Client: My target is a bacterial polyketide cyclase, and the site is a largely helical patch on its surface. The binder is a nanobody, numbered sequentially along its chain.

Target: MLPQHTLSISINRPPEVVYDFAWQPEAFMKWASGLAKTLVQAKGKWIAHTPNGPVQVRFTPHNHFGILDHWVVPPTGEETYIGLRVIPNQAGSEVVFTFYRTPEMDDATFEADRETIRADLETLKGIVEGGAISPGYPEAQP

Starting nanobody: DVQLQESGGGLVQAGGSLRLSCAASGSVSKFNFMGWWRQAPGKEREFVARIIKGSSIDLADSVKGRFTISIDSAENTLALQMNRLKPEDTAVYYCFAWSGRKYWGQGTQVTVSS

Predicted structure:
């Protein structure tokens, strides 16, 4: 059993709005920039280019259950399952992110990844809540 | 607390160019993203451009190919280069930054004459 971190963030938008943005692989690059700077589709596979080399990202299919789970698949070594869910909280949403410490990862790296994920969740919140409240408007629409 | 100050607005002929700048009182590197919104008279504020964590860029369809957004870390500013301006680009342009909370500038007027 691997050590884990589970992080969550409250987003003041309906789950379908959050999911419809976050489901798209292209959107992943916009908010989860700590994971990859680029994401390219080749032969039906998504390849992320990281400082440590290319990895495949295997996304779950589009669904109506708020599931954004995916696998990070390095060229060698074991794939990592990432739990990512959008669940309802009244008129808003809770986004829940679970990731694991791999055997090769030291504690400092595992804690640094936690802070990166926290910042990425804040970016997601900012984007889907419109990121913009004008002086004359209470909230912007996507 | 962070303050955002826009500059570079003004009057320009259609087809011309303007460069907007947004100076931040804190380091621009601390924001998850920064961007530009605009509001024309009688219209709702609309998204123009944003830059996310240093390099991921998002542009409204109406400005793609004409506007470029960038961060100048040395000057601690966000910039919007606006080329081939159209009368439809006439609006008050607002700088925006997100870092767990929202920061707005006061706005700068851009007027494009035909």
């Amino acid at each position: 059993m691997l050590p884990q971190h589970t992080l969550s963030i409250s987003i003041n938008r309906p789950p379908e709005v959050v999911y419809d943005f976050a489901w798209q692989p292209e959107a992943f690059m916009k908010w989860a920039s700590g994971l990859a700077k680029t994401l390219v589709q080749a032969k039906g596979k998504w390849i992320a280019h990281t400082p440590n080399g290319p990895v495949q990202v295997r996304f779950t299919p589009h669904n109506h259950f708020g599931i954004l789970d995916h696998w990070v698949v390095p060229p060698t070594g074991e794939e990592t399952y990432i739990g990512l869910r959008v669940i309802p909280n009244q008129a808003g949403s809770e986004v829940v992110f679970t990731f694991y410490r791999t055997p090769e990862m030291d504690d400092a790296t595992f804690e640094a990844d936690r802070e990166t994920i926290r910042a990425d969740l804040e970016t997601l919140k900012g984007i889907v809540e419109g990121g913009a409240i004008s002086p004359g408007y209470p909230e912007a629409q996507p | 607390d962070v303050q955002l100050q826009e500059s570079g607005g003004g009057l320009v002929q259609a087809g011309g160019s303007l460069r907007l700048s947004c100076a931040a009182s804190g380091s621009v590197s601390k924001f998850n993203f920064m961007g530009w919104w605009r509001q024309a008279p009688g219209k709702e504020r609309e998204f123009v451009a944003r830059i996310i964590k240093g390099s991921s860029i998002d542009l409204a369809d109406s400005v793609k190919g004409r506007f470029t957004i960038s961060i100048d870390s040395a000057e601690n500013t966000l910039a919007l280069q606006m080329n081939r301006l159209k009368p439809e680009d006439t609006a008050v342009y607002y700088c925006f930054a997100w870092s767990g909370r929202k920061y707005w500038g006061q706005g700068t007027q851009v007027t494009v004459s035909s």

How do they meet?

Consultant: The structures and outcomes I describe all come from computation, with no experimental test behind them. In the binder's CDR1, N32 hydrogen-bonds to target T123 and the backbone of A119, while F33 rests on target G126 and I127. In CDR2, I52 and D58 lie against target K30, with which D58 makes a salt bridge, and K53 pairs with target D120. In CDR3, W98 covers target K125 and G126 and hydrogen-bonds to the backbone of E122.

Client: What does N32E+W98Y do?

Consultant: It is predicted to bind worse than the start. Both mutations replace side chains that donate hydrogen bonds to the target backbone, at A119 and E122. The candidate has no reliable placement, so its new contacts are unknown, and neither mutation can be blamed alone.

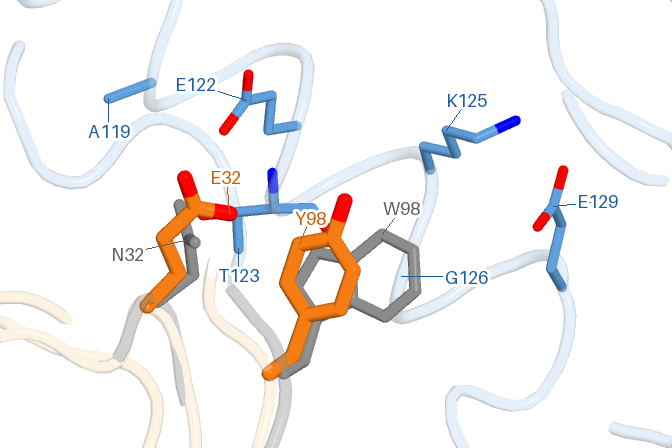
N32E+W98Y overlaid on the starting pose near target A119, E122 and G126, with old side chains gray, new ones orange and target residues blue. In every panel, a dashed line is a polar contact in that particular model; only those that persist from model to model count as bonds in the text.

Client: And N32D by itself?

Consultant: Predicted binding is reduced. Aspartate is about the size of asparagine, but it is charged and lacks the amide that can donate to the backbone of target A119. Losing that donor is a plausible cause, though no dependable structure shows it.

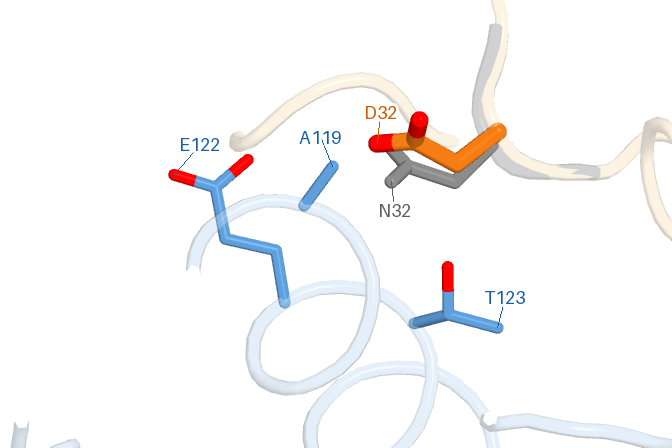
N32D overlaid on the starting pose beside target A119, E122 and T123.

Client: How about F33Y?

Consultant: The calculation disfavors it, so the start remains the current lead. Binder F33 sits on target G126 and I127, a nonpolar spot where an added hydroxyl may be buried without a partner. Where the tyrosine would settle is uncertain.

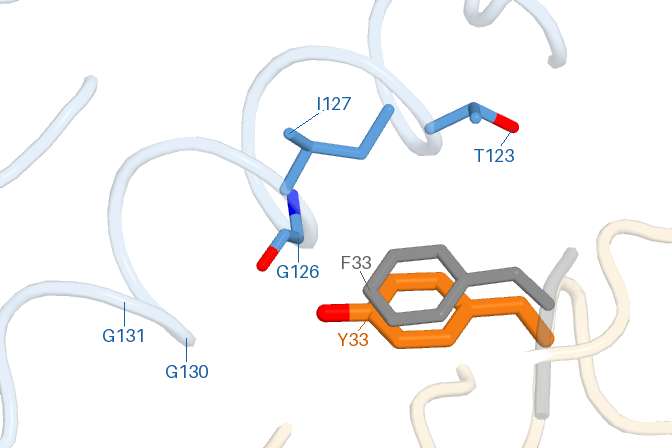
F33Y with target T123, G126 and I127.

Client: What happens with N32Y+W98Y?

Consultant: This candidate is predicted to bind better and becomes the current lead, carrying both mutations forward. Binder Y32 trades the asparagine's hydrogen bonds for packing against target A119, E122 and T123. Binder Y98 keeps only target G126 from the tryptophan's contacts. The nanobody also shifts, bringing its F47 against target A132. A better overall fit may outweigh the lost hydrogen bonds, but the credit belongs to the pair.

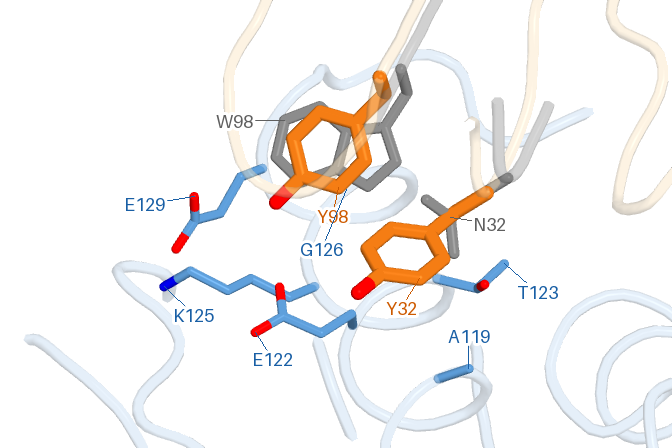
N32Y+W98Y with target A119, E122, T123 and G126.

Client: From there, what about F33R?

Consultant: That is a large predicted loss. The ring lying on target G126 and I127 gives way to a flexible, charged side chain, which probably suits that nonpolar surface poorly. No convincing bound arrangement emerges.

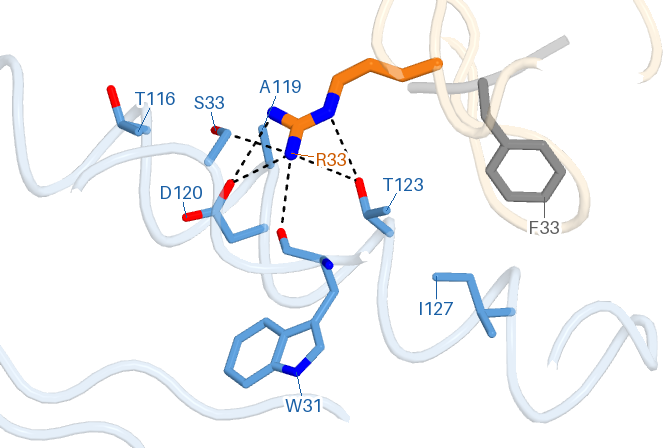
F33R with target D120, T123 and I127.

Client: How does Y32S+Y98M compare?

Consultant: It is expected to be a much weaker binder than the current lead. It removes one ring from target A119, E122 and T123 and another from G126. The new contacts are unresolved, but a short serine and a flexible methionine presumably cannot replace those broad, flat faces.

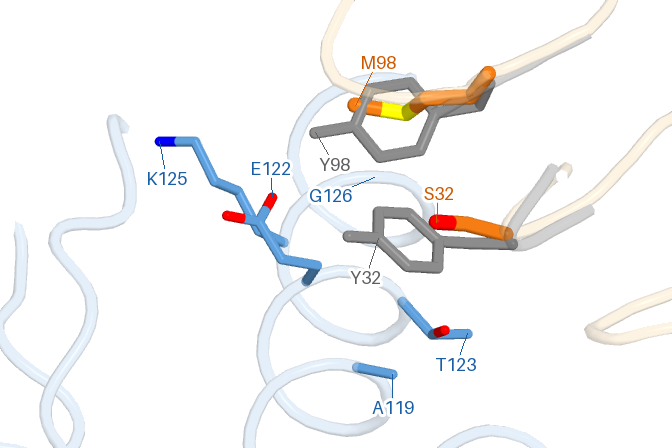
Y32S+Y98M overlaid on the earlier pose near target A119, T123 and G126.

Client: What does I52D+K53H do in CDR2?

Consultant: Predicted binding is sharply reduced. Binder I52 leans on target K30, while K53 in this lead only grazes target S33 and A119. Aspartate could in principle pair with the target lysine, but no trustworthy pose supports that. Losing nonpolar contact with the lysine's carbon chain may be the cost, though K53H could contribute.

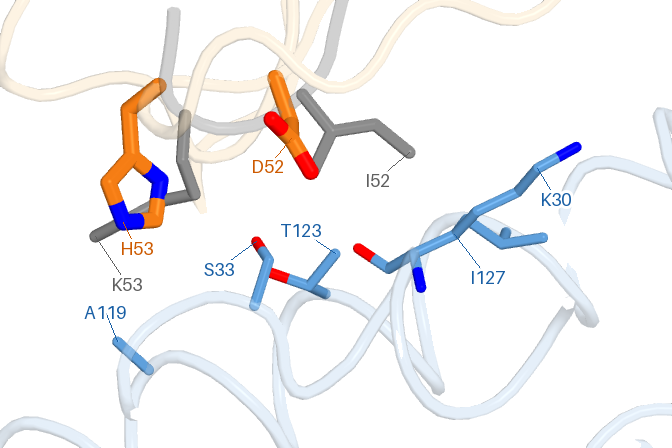
I52D+K53H overlaid on the earlier pose near target K30, S33 and A119.

Client: And Y32Q+F33Y?

Consultant: It is predicted to bind far worse. Glutamine removes the ring against target A119, E122 and T123, and F33Y, already unfavorable in the starting design, again adds a hydroxyl to the ring facing target G126 and I127. Both may hurt, and the modelled complex is too uncertain to say more.

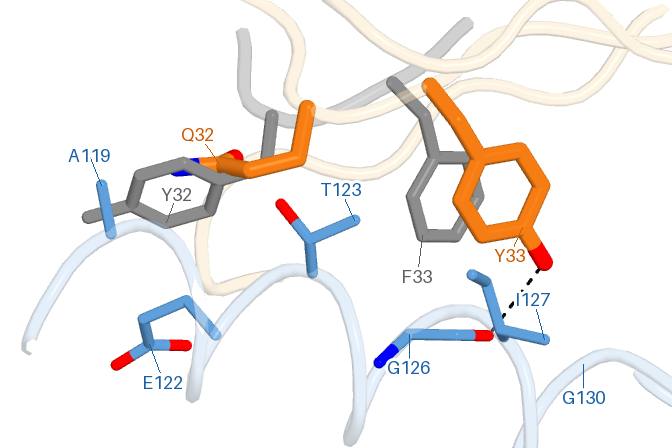
Y32Q+F33Y with target A119, T123, G126 and I127.

Client: What is the result for Y98K?

Consultant: The calculation strongly disfavors it. Target G126 has no side chain, so it leaves a flat stretch of helix for the binder's Y98 ring. Lysine probably covers that poorly, and even with target E122 and E129 nearby, the candidate finds no clear docking position.

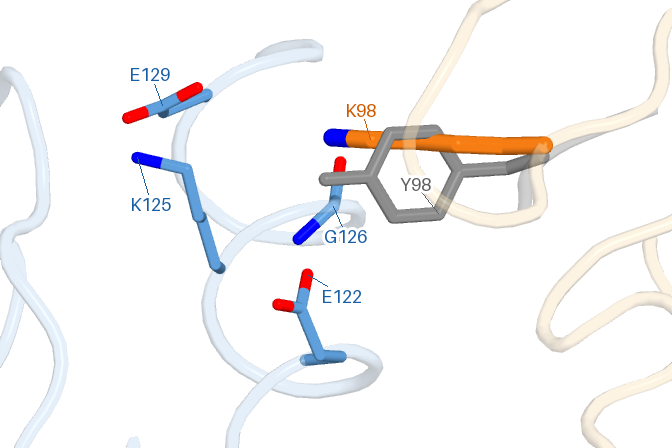
Y98K overlaid on the earlier pose near target E122, G126 and E129.

Client: What about Y98T+G100Y?

Consultant: Predicted binding falls steeply. The binder loses its ring over target G126 and gains one at position 100, where glycine only brushed target E122. The new ring apparently does not compensate, although neither new side chain can be placed reliably, and replacing glycine could itself strain the loop.

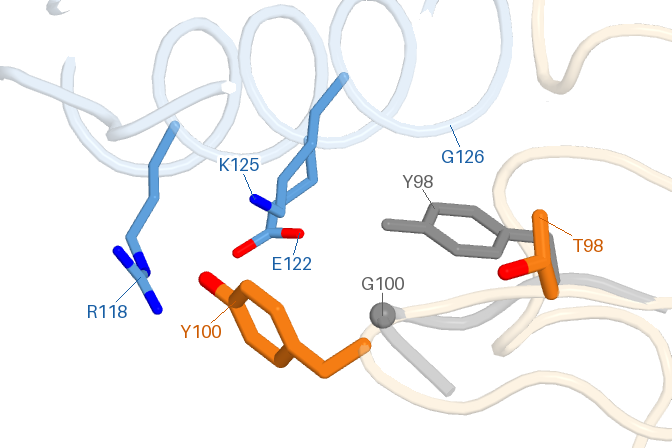
Y98T+G100Y overlaid on the earlier pose near target R118, E122 and G126.

Client: How does K102Y fare?

Consultant: Predicted binding is improved, making N32Y+W98Y+K102Y the current lead. Binder K102 made only glancing contact with target E129 and P142. With a shift in pose, the tyrosine lies against target G130 and G131 and hydrogen-bonds to the backbone of G126 and G130. Glycines leave the backbone accessible, which likely suits a flat ring tipped with a hydroxyl.

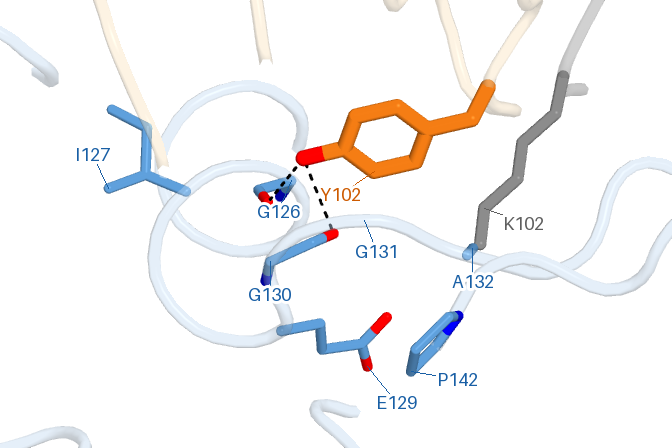
K102Y with target G126, G130 and G131.

Client: What does Y98F do to that design?

Consultant: It brings a large predicted loss. Only the hydroxyl is removed, yet the complex is no longer well defined. Binder Y98 touches target G126 with no hydrogen bond evident, so the contacts do not explain the size of the effect.

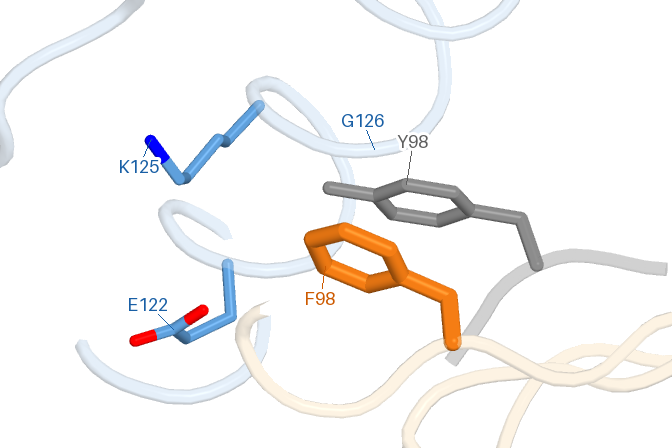
Y98F with target E122, K125 and G126.

Client: And I52W?

Consultant: This candidate is expected to be a far weaker binder. Tryptophan keeps the position hydrophobic but is much bulkier than the isoleucine that fits against target K30. Crowding is a reasonable guess, without a firm structure to confirm it.

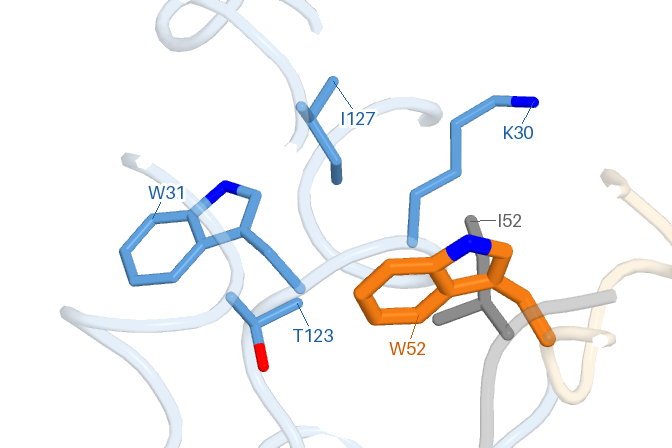
I52W with target K30, W31 and I127.

Client: What comes of Y98K+R101L?

Consultant: It is predicted to bind much worse. Binder R101 has no consistent contact to lose, whereas Y98 covers target G126, and neither replacement can be located with confidence. Y98K was very unfavorable alone and could account for this, leaving the effect of R101L unknown.

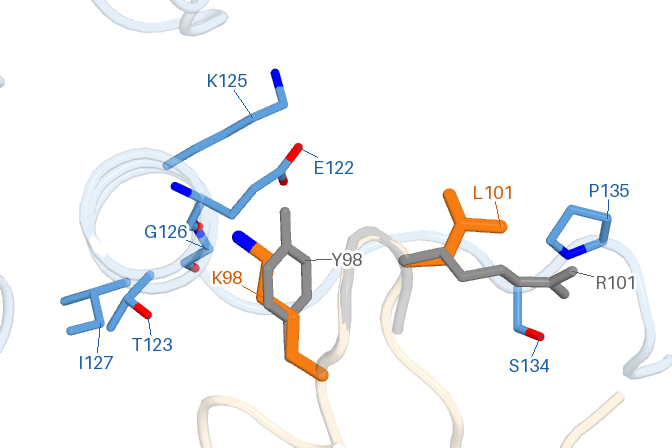
Y98K+R101L overlaid on the earlier pose near target E122, G126 and P135.

Client: How about F33W+I52L?

Consultant: Predicted binding is greatly reduced. The ring on target G126 and I127 grows, and the side chain on target K30 branches differently. No settled pose results, which suggests that shape matters as well as hydrophobicity at one or both positions.

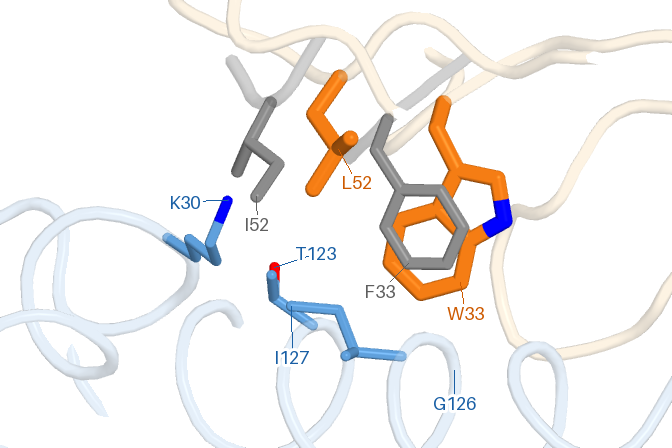
F33W+I52L with target K30, G126 and I127.

Client: What about Y102L?

Consultant: It is heavily disfavored by the calculation. Leucine has no hydroxyl for the backbone of target G126 and G130, and no flat ring to lay on G130 and G131. Its own placement is unclear, and either missing feature could matter.

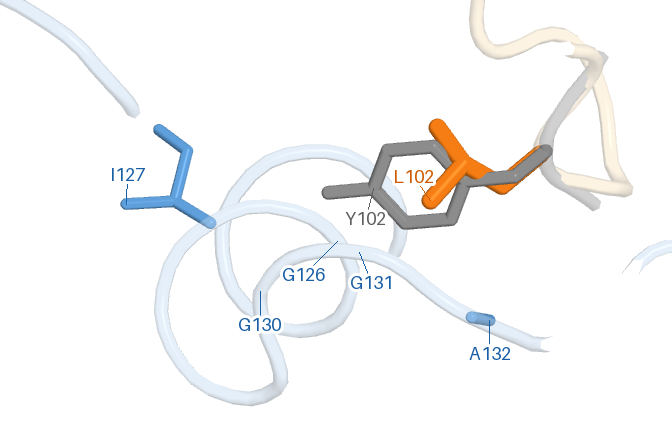
Y102L overlaid on the earlier pose near target G126, G130 and G131.

Client: What happens with Y32N+R101K?

Consultant: That is a predicted gain, and it becomes the current lead. Binder position 32 returns to asparagine, exchanging the tyrosine's wider packing for hydrogen bonds to target T123 and the A119 backbone while still touching T123. Neither arginine nor lysine at binder position 101 holds a lasting contact. The pose moves, and a salt bridge from binder K53 to target D120, present in the preceding lead, is lost. The restored hydrogen bonds are a tempting explanation, but neither mutation is assessed alone.

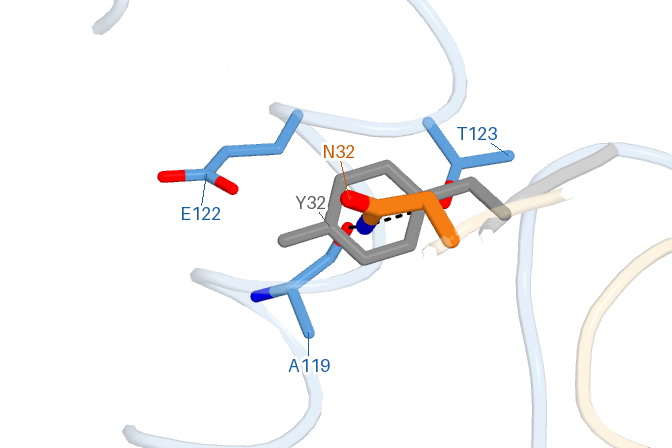
Y32N with target A119, E122 and T123.

Client: And K53A+Y98F?

Consultant: It is predicted to bind far worse than the current lead. Binder position 53 has no stable contact before or after, and F98 lies on target K125 as well as G126 in a shifted pose. Those contacts do not account for the loss, although it agrees with the result for Y98F alone.

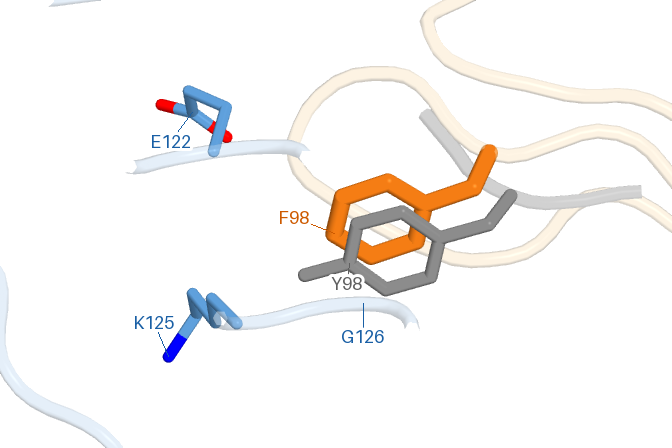
Y98F beside target E122, K125 and G126.

Client: Which design is best overall?

Consultant: The one carrying W98Y+R101K+K102Y relative to the start, with N32 restored. It is predicted to bind far better than the starting nanobody, with moderate confidence in the modelled interface.

Its sequence: DVQLQESGGGLVQAGGSLRLSCAASGSVSKFNFMGWWRQAPGKEREFVARIIKGSSIDLADSVKGRFTISIDSAENTLALQMNRLKPEDTAVYYCFAYSGKYYWGQGTQVTVSS

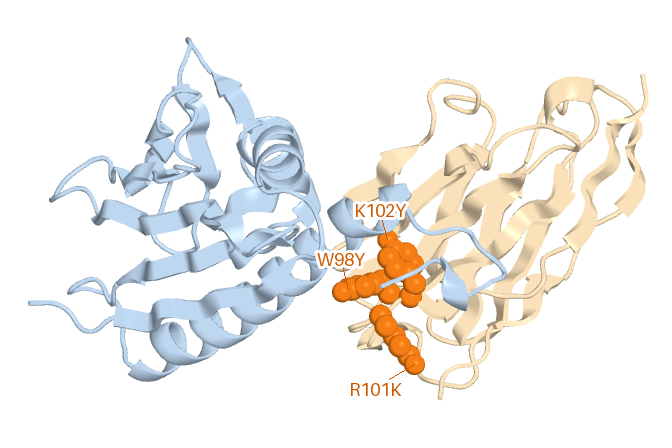
The whole final complex, with the target pale blue, the binder pale orange and side chains that differ from the start as orange spheres.

Client: So what does this target want from a binder?

Consultant: The predictions favor aromatic rings over the glycine-rich surface around target G126 and G130. That means binder F33 on target G126 and I127, and tyrosines at binder positions 98 and 102. In the final model, Y98 covers target G126, while Y102 hydrogen-bonds to that residue's backbone and touches target G126, G130 and I133.

Around that core, they favor the binder's N32 amide for target A119 and T123, though tyrosine is also accommodated there. Target K30 is met by the binder's compact I52 and acidic D58. Binder R50 rests on target I127, framework W37 and W104 meet target I133, and W104 also reaches target P138. No candidate varies D58, R50 or those tryptophans, so their importance is inferred from contacts alone.

The predictions argue against acidic residues at binder position 32, tyrosine or arginine at 33, tryptophan at 52, lysine or phenylalanine at 98, and leucine at 102. Even similar rings are not interchangeable: the calculation prefers the ring without a hydroxyl at 33 and the ring with one at 98.